# Tuning a minibinder against a VapC ribonuclease

The target is a VapC toxin family PIN domain ribonuclease from Desulfurobacterium.

Target sequence: MLKFFLDSSFIVELLKGNKIAKEINSLLIESEEILLFYNHIVLSEVIYQLHFKRNLRLSLIEEILNEFILLDLNQATKDLALRYMKKYNLKPNDAFILATCKHYSVPNLISLDSDFQVACKKEEIVLINSAEELKRILSLT

Starting binder, 66 residues: NREKLISQLHKLFLRYLDKLLESLEFPDEDDTPEERQARAERRREIRAEYRQMVDEKIERVLEEEQ

Structure prediction before any mutation:
């Protein structure tokens, strides 16, 4: 069972028809057993990008995310996010996304945001930003 | 087990999102009212197909547990 955390950049770009995001989505569809997760930071960012900037209805945005597993922010994710902001100079939202992946043991982050690159490597979270990287992770059974 | 069912449902949902892309309506498009209505109807059909597949998958799992 492979676990993937979905960053807002992947969701937004997928719905905008981005080629890289579509290739990643097609590979996930054809994969074996996967679980897909998000958190309130991702929800907030998707709403901002799609509702407030592009006028998509809130009800449709909720439909786009509703079937994935929502991971809650808590005291542990807050403490860890503050450490990541200091250690990696991450923006607050990125730090909470990485902290959620680490706290809940979700070892794969699907994101088109390169700002995660150094922190993911150091925290042993696989940053998936291409079909090639996803194929490497999916390889194999 | 429950995680295998959830994984199958997540993949059905990714297929739904993939089809939904053709039906998304952004307010800045130059569509006629007829074109907008057609996309809304297509979106409804896609959602209904997705819901049917989910219901069938859940039913099969429940029958197998008996």
């Amino acid at each position: 069972m492979l676990k993937f955390f979905l960053d807002s950049s992947f969701i937004v770009e997928l719905l905008k028809g981005n080629k890289i995001a579509k290739e990643i989505n097609s590979l996930l569809i054809e994969s074996e057993e996967i679980l897909l997760f998000y958190n309130h930071i991702v929800l907030s960012e998707v709403i901002y990008q799609l509702h407030f900037k592009r006028n998509l209805r809130l009800s449709l945005i909720e439909e786009i995310l509703n079937e994935f597993i929502l991971l809650d922010l808590n005291q542990a994710t807050k403490d860890l996010a503050l450490r990541y902001m200091k250690k990696y100079n991450l923006k607050p939202n990125d730090a909470f996304i990485l902290a959620t992946c680490k706290h809940y043991s979700v070892p794969n982050l699907i994101s088109l945001d390169s700002d995660f690159q150094v922190a993911c490597k150091k925290e042993e979270i696989v940053l998936i930003n291409s079909a090639e990287e996803l194929k490497r992770i999916l390889s194999l059974t | 087990n429950r995680e295998k069912l959830i994984s199958q449902l997540h993949k059905l949902f990714l297929r739904y999102l993939d089809k939904l892309l053709e039906s998304l309506e952004f307010p800045d498009e130059d569509d006629t009212p007829e074109e907008r209505q057609a996309r809304a109807e297509r979106r409804r059909e896609i959602r209904a197909e997705y819901r049917q597949m989910v219901d069938e998958k859940i039913e099969r799992v429940l029958e197998e547990e008996q």

The binder has two helices joined by a loop, and the first makes most of the contacts. Its S7, H10 and K11 hydrogen-bond to the target backbone, while F13, L14 and L17 gather around target F68. From the loop, binder F26 rests on target R54 and L56, and from the second helix, R47 forms a salt bridge with target E63.

All structures and outcomes here are computed predictions that no experiment has verified. Each trial changes the best design so far, called the parent.

## Trial 1: L21->W

True or false: with L21->W, the binder is predicted to bind less well than the parent.

Result: False; it is predicted to bind better.

In the first helix, L21 touches target L14, L15 and K22. Tryptophan keeps L15 and K22 and trades L14 for G17, while binder L17 picks up target L14. The broad ring plausibly suits the room left by a glycine, which has no side chain. This becomes the parent.

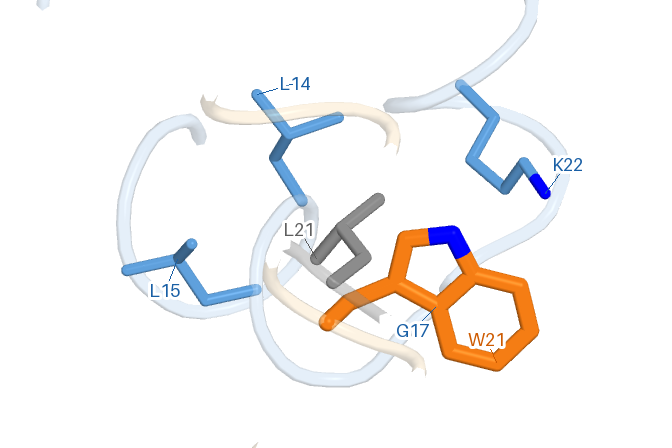
L21->W near target L14, L15, G17 and K22, with the old side chain gray, the new one orange and target residues blue. Each close-up shows one of several predicted models, with close polar atoms joined by dashes; the text goes by what most predictions agree on, which may be fewer bonds.

## Trial 2: H10->N

Is predicted binding diminished in the H10->N variant?

Result: Yes, diminished.

The first helix's H10 hydrogen-bonds to the backbone of target L36 and E67 and lies against L35, L36, F68 and I69. Asparagine preserves the hydrogen bonds but gives up the packing, which likely explains the decline. The parent stays.

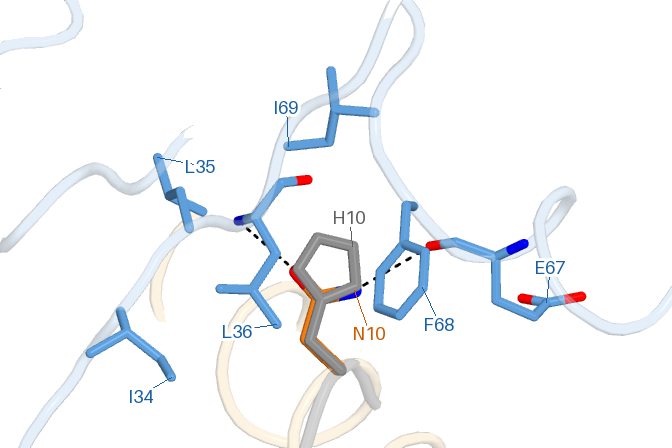
H10->N beside target I34 to L36 and E67 to I69.

## Trial 3: H10->N/Y50->F

Is the predicted effect of H10->N/Y50->F on affinity positive, negative or null?

Result: Strongly negative.

The variant has no reliable docked position and is dropped. Since it fares worse than H10->N alone, removing the Y50 hydroxyl from the second helix seems to add a cost. That tyrosine only grazes target E67, so its contacts do not explain why.

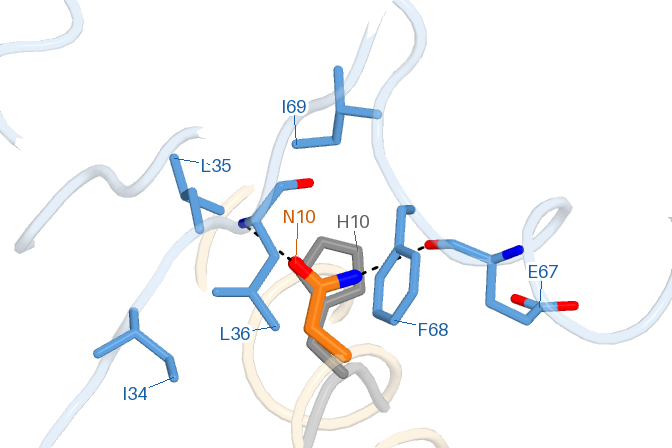
H10->N with target L35, L36, E67, F68 and their neighbors.

## Trial 4: L20->F/F26->L/Y50->F

If the parent acquires L20->F/F26->L/Y50->F, which way is binding expected to move?

Result: Downward, most likely.

F20 in the first helix gains a firmer contact with target L60. However, the smaller L26 in the loop keeps target R54 but loses L56, F50 has no stable partner, and binder L24 leaves target L15. Thinner hydrophobic coverage may be responsible, though no single change can be blamed. None is kept.

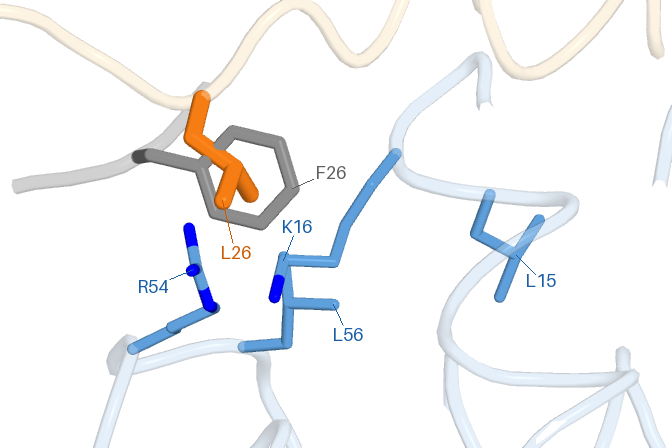
F26->L near target L15, K16, R54 and L56.

## Trial 5: R15->S/D18->I

What does R15->S/D18->I do to the modelled interaction?

Result: It loosens the interaction.

Both positions are in the first helix. The long R15 side chain lies on target I29, which serine hardly reaches. D18 brushes target K22 and N25, and isoleucine brushes only N25. Binder L17 also loses target F68, and binder R43 approaches the like-charged target R57. Any of these could contribute, and the parent stays.

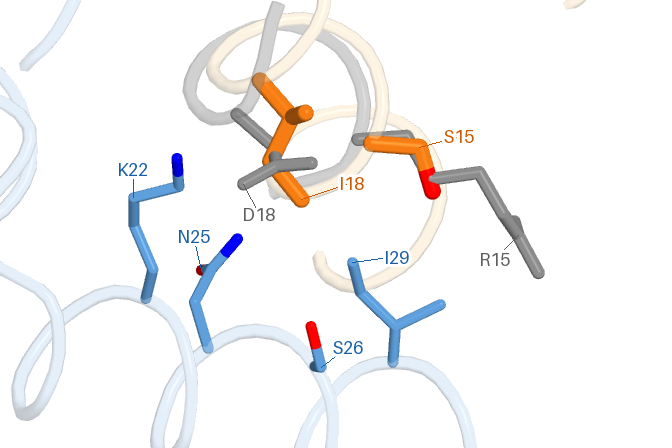
R15->S/D18->I near target K22, N25, S26 and I29.

## Trial 6: L24->V/F26->M

Would L24->V/F26->M be worth keeping for binding purposes?

Result: Not especially; predicted binding barely changes.

Near the end of the first helix, V24 keeps target L56 but loses L15. In the loop, M26 keeps target R54 but loses L56. This edge appears to tolerate some trimming when both residues remain hydrophobic. The pair is not adopted.

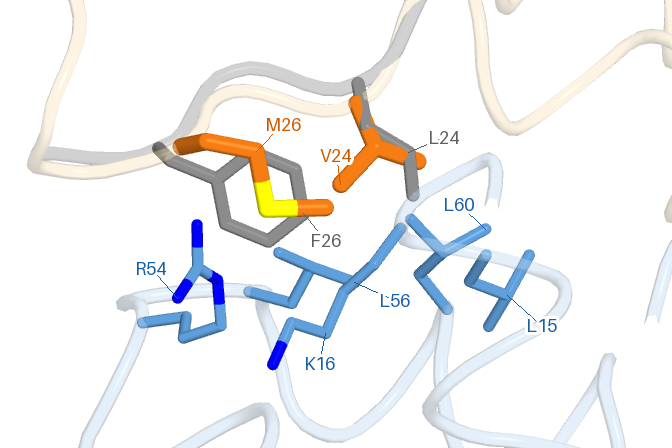
L24->V/F26->M near target L15, K16, R54, L56 and L60.

## Trial 7: F13->A/L17->M

True or false: with F13->A/L17->M, the binder is expected to bind less well than the parent.

Result: False; predicted binding improves.

Mid-helix, alanine gives up the contacts F13 makes with target E63 and I64 but retains E67 and F68. Methionine matches leucine's partners, target L14, L15, I64 and F68. Meanwhile, binder L9 and H10 settle against target E67, and binder Y16 against E63. Removing a bulky ring beside a flexible methionine may let the helix seat better. Both changes enter the parent.

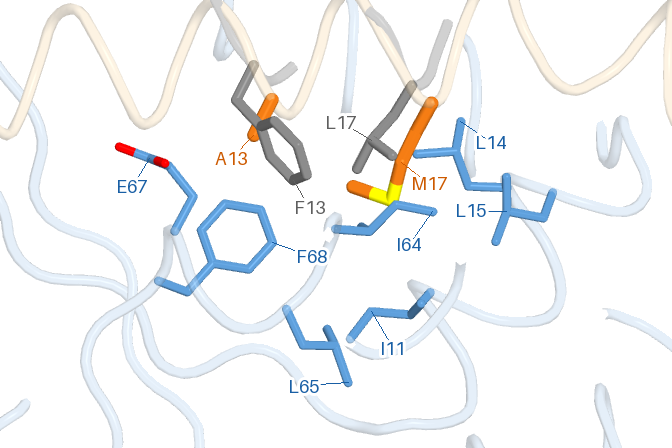
F13->A/L17->M among target L14, L15, I64, E67, F68 and their neighbors.

## Trial 8: P27->D/Y50->F

Does P27->D/Y50->F diminish predicted binding?

Result: Yes, it does.

Loop position 27 has no lasting target contact as either residue. F50 leans on target E67 and binder R51 gains a salt bridge to it, but binder L9 and H10 lose their packing there. That exchange may be unfavorable, or the loop may miss proline's rigidity. The parent stays.

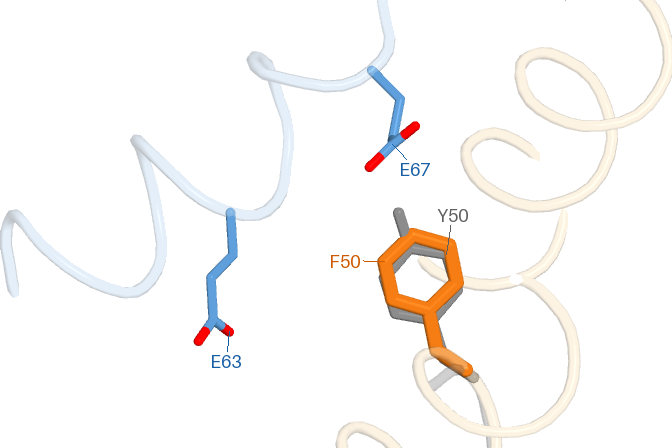
Y50->F beside target E63 and E67.

## Trial 9: H10->N/V54->I/I58->K

Is the modelled effect of H10->N/V54->I/I58->K on affinity positive, negative or null?

Result: Positive.

In the second helix, V54 and I58 make no consistent target contact. Their replacements both reach target E67, isoleucine by packing and lysine through a salt bridge. N10 retains the backbone hydrogen bonds and, this time, rests against target L36 and F68. Binder K11 adds a hydrogen bond to the backbone of target I29.

H10->N alone was unfavorable in an earlier parent, so its value seems to depend on its surroundings. The new grip on E67 is a plausible source of the gain, but it is not tested separately. All three changes carry forward.

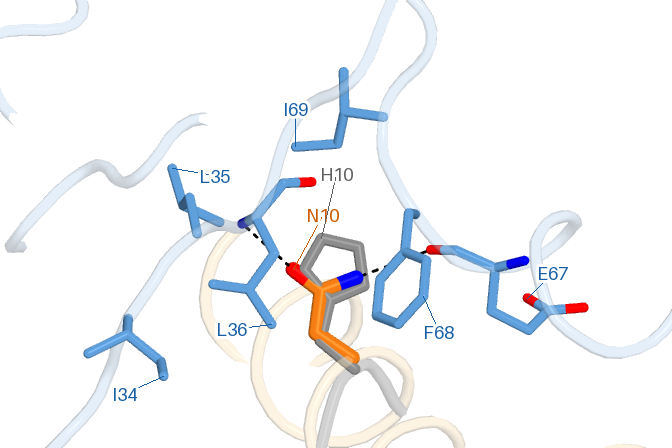
H10->N against target I34 to L36 and E67 to I69.

## Trial 10: L14->K/L20->E/F26->I

Were the parent to acquire L14->K/L20->E/F26->I, where would predicted binding go?

Result: Far downward, most likely.

In the parent, binder L14 nestles among target N25, L28, I29, L36 and F68, L20 touches target I64, and F26 lies on target K16 and R54. The variant finds no dependable pose and is discarded. Placing charges against largely hydrophobic surfaces is the likeliest cause.

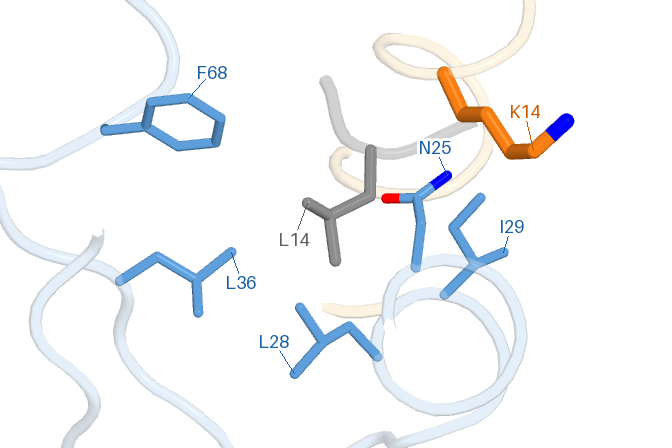
L14->K with target N25, L28, I29, L36 and F68.

## Trial 11: L14->F/M17->R

What is L14->F/M17->R predicted to do to the interaction?

Result: It loosens it greatly.

Again there is no trustworthy pose. Phenylalanine may be too large for the site that binder L14 fills, and arginine brings a charge where M17 meets target L14, L15, I64 and F68. Either could be enough, and neither is kept.

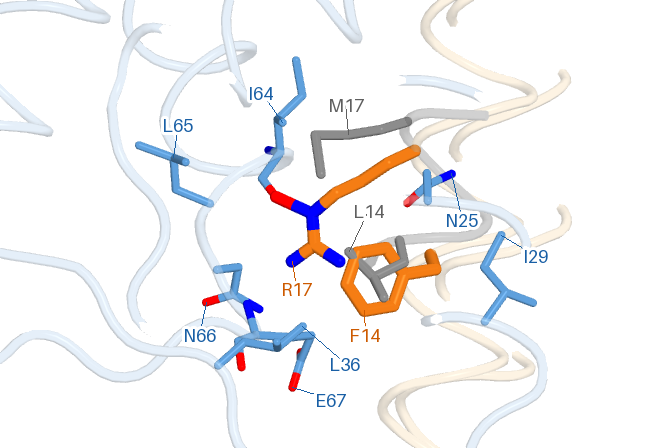
L14->F/M17->R with target N25, I29, L36 and I64 to E67.

## Trial 12: Y50->F/R51->H

Would Y50->F/R51->H be worth adopting?

Result: No, predicted binding declines.

Both second-helix residues face target E63. F50 still lies against it, but histidine replaces the R51 salt bridge with a hydrogen bond and packing. Binder Y16 also shifts its packing from target E63 to L60. A mostly neutral histidine is probably a poorer partner for glutamate, although the missing hydroxyl may matter too. The parent stays.

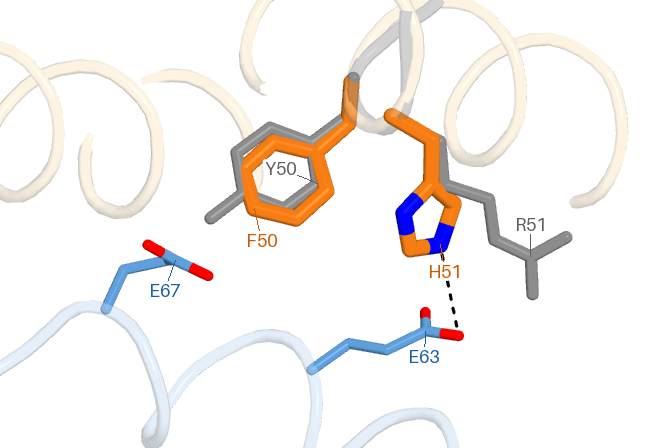
Y50->F/R51->H beside target E63 and E67.

## Trial 13: R44->A/Y50->F

True or false: R44->A/Y50->F leaves predicted binding weaker than the parent's.

Result: True, and by a wide margin.

Position 44 in the second helix has no regular target partner before or after, and F50 stays on target E63. Binder Y16 and L20 even gain contact with target L60. The contacts do not account for the drop. Both changes are rejected.

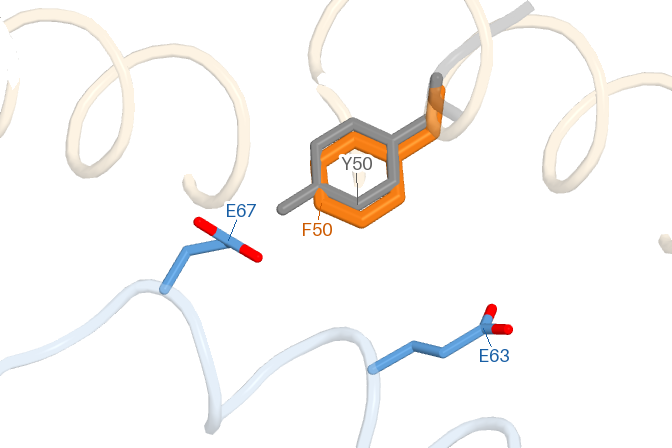
Y50->F near target E63 and E67.

## Trial 14: K11->F/A13->V/Y16->D

Is modelled binding diminished with K11->F/A13->V/Y16->D?

Result: Yes, sharply.

No convincing pose emerges. In the parent's first helix, K11 hydrogen-bonds to the backbone of target I29, S31 and E32, which a phenylalanine side chain cannot do. Valine adds bulk where A13 meets target F68. Aspartate puts a negative charge where Y16 hydrogen-bonds to the negative target E63. All are plausible liabilities, and the parent stays.

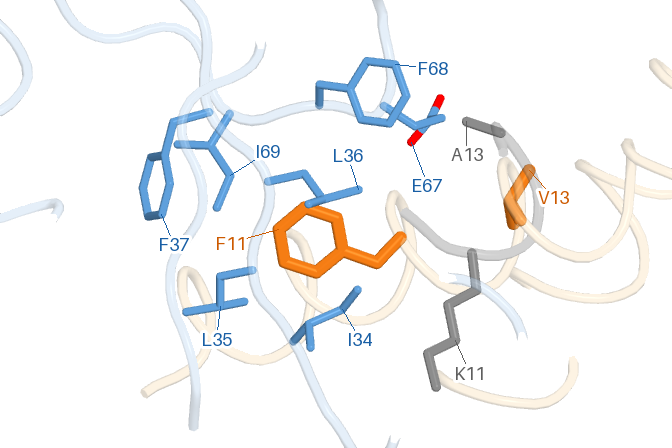
K11->F/A13->V, with the variant laid onto the earlier design's pose, near target I34 to F37 and E67 to I69.

## Trial 15: D28->N/Y50->F/E65->A

Is the expected effect of D28->N/Y50->F/E65->A on affinity positive, negative or null?

Result: Negative.

Neither loop position 28 nor second-helix position 65 engages the target steadily, and F50 remains on target E63. Binder L24 loses target L56, while binder R47 gains a hydrogen bond to target S59 but nears the positive R57. These indirect shifts leave the cause uncertain. Nothing is kept.

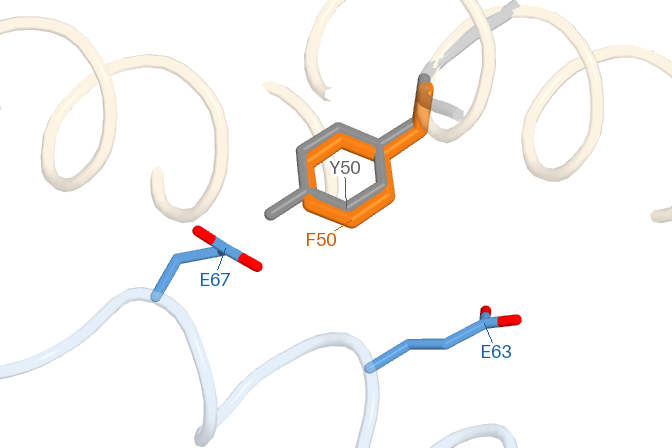
Y50->F with target E63 and E67.

## Trial 16: R47->H

If the parent takes on R47->H, which direction does predicted binding move?

Result: Downward, most likely.

From the second helix, R47 lies on target L60 and forms a salt bridge with E63. The shorter histidine only skims E63, and binder Y16 loses its hydrogen bond and packing there too. Arginine's reach and charge appear to organize this patch, so R47 stays.

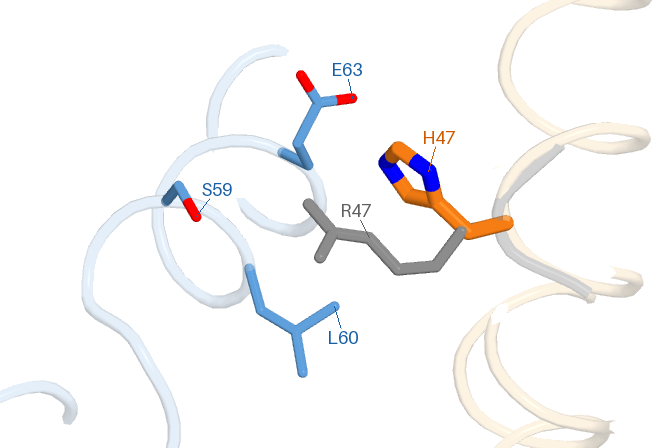
R47->H near target S59, L60 and E63.

## Trial 17: F26->M/Y50->F

What does F26->M/Y50->F do to the predicted interaction?

Result: It loosens it substantially.

Methionine loses the hold that F26 has on target K16 and R54. F50 stays against target E63, but binder Y16 lets go of it. F26->M was tolerated alongside L24->V in an earlier parent, so it cannot simply take the blame. The parent stays.

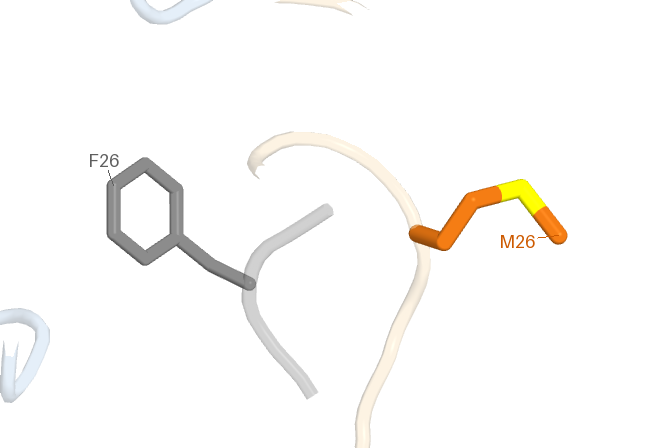
F26->M, with the old binder laid onto the new pose and no target residue close enough to draw.

## Trial 18: I6->D

Would I6->D be worth keeping for binding?

Result: Not especially; predicted binding is about the same.

Early in the first helix, I6 touches target L35 and I69, and aspartate keeps only I69. Binder S7 loses target E33, while binder F26 regains target L56. Position 6 may be exposed enough to accept a charge. The change is not adopted.

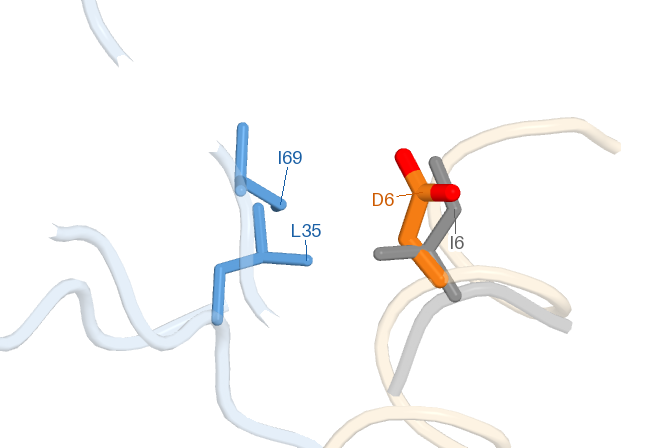
I6->D beside target L35 and I69.

## The final design

The best design comes from trial 9 and carries H10->N/F13->A/L17->M/L21->W/V54->I/I58->K. It is predicted to bind far better than the starting design, with a confidently modelled interface.

Final sequence: NREKLISQLNKLALRYMDKLWESLEFPDEDDTPEERQARAERRREIRAEYRQMIDEKKERVLEEEQ

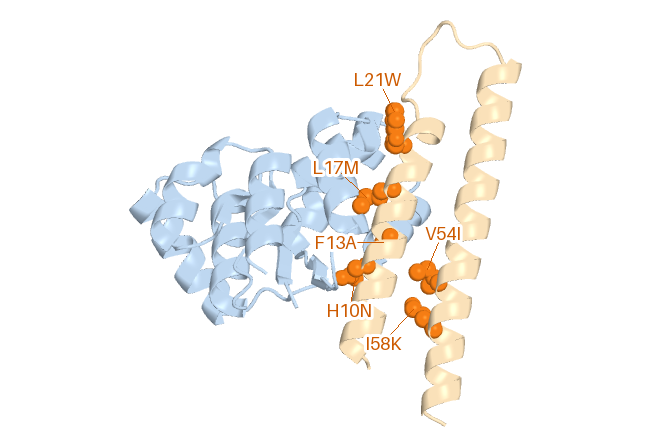
The final complex, with the target pale blue, the binder pale orange and side chains that differ from the start as orange spheres.

## What this target wants from a binder

The predictions favor a first helix that lays hydrophobic side chains over target L14, L15, L28, I29, L36, I64 and F68. On the binder, that means leucine at 14, a small residue at 13 paired with methionine at 17, and tryptophan at 21. Binder positions 10 and 11 supply hydrogen bonds to the target backbone, with asparagine at 10 favored only in combination with other changes.

They also favor positive charges and tyrosines around the target's glutamates. Binder R47, R51, Y16 and Y50 surround target E63, while binder I54 and K58 meet target E67.

The models discourage charges at binder positions 14, 17 and 20, and the loss of K11 or Y16, though these are tested only in groups. Histidine is a poor substitute for R47. Every variant containing Y50->F is predicted to bind less well, although that change never appears alone and the reason is unclear. Binder position 6 looks more forgiving, as does 24 when it stays hydrophobic.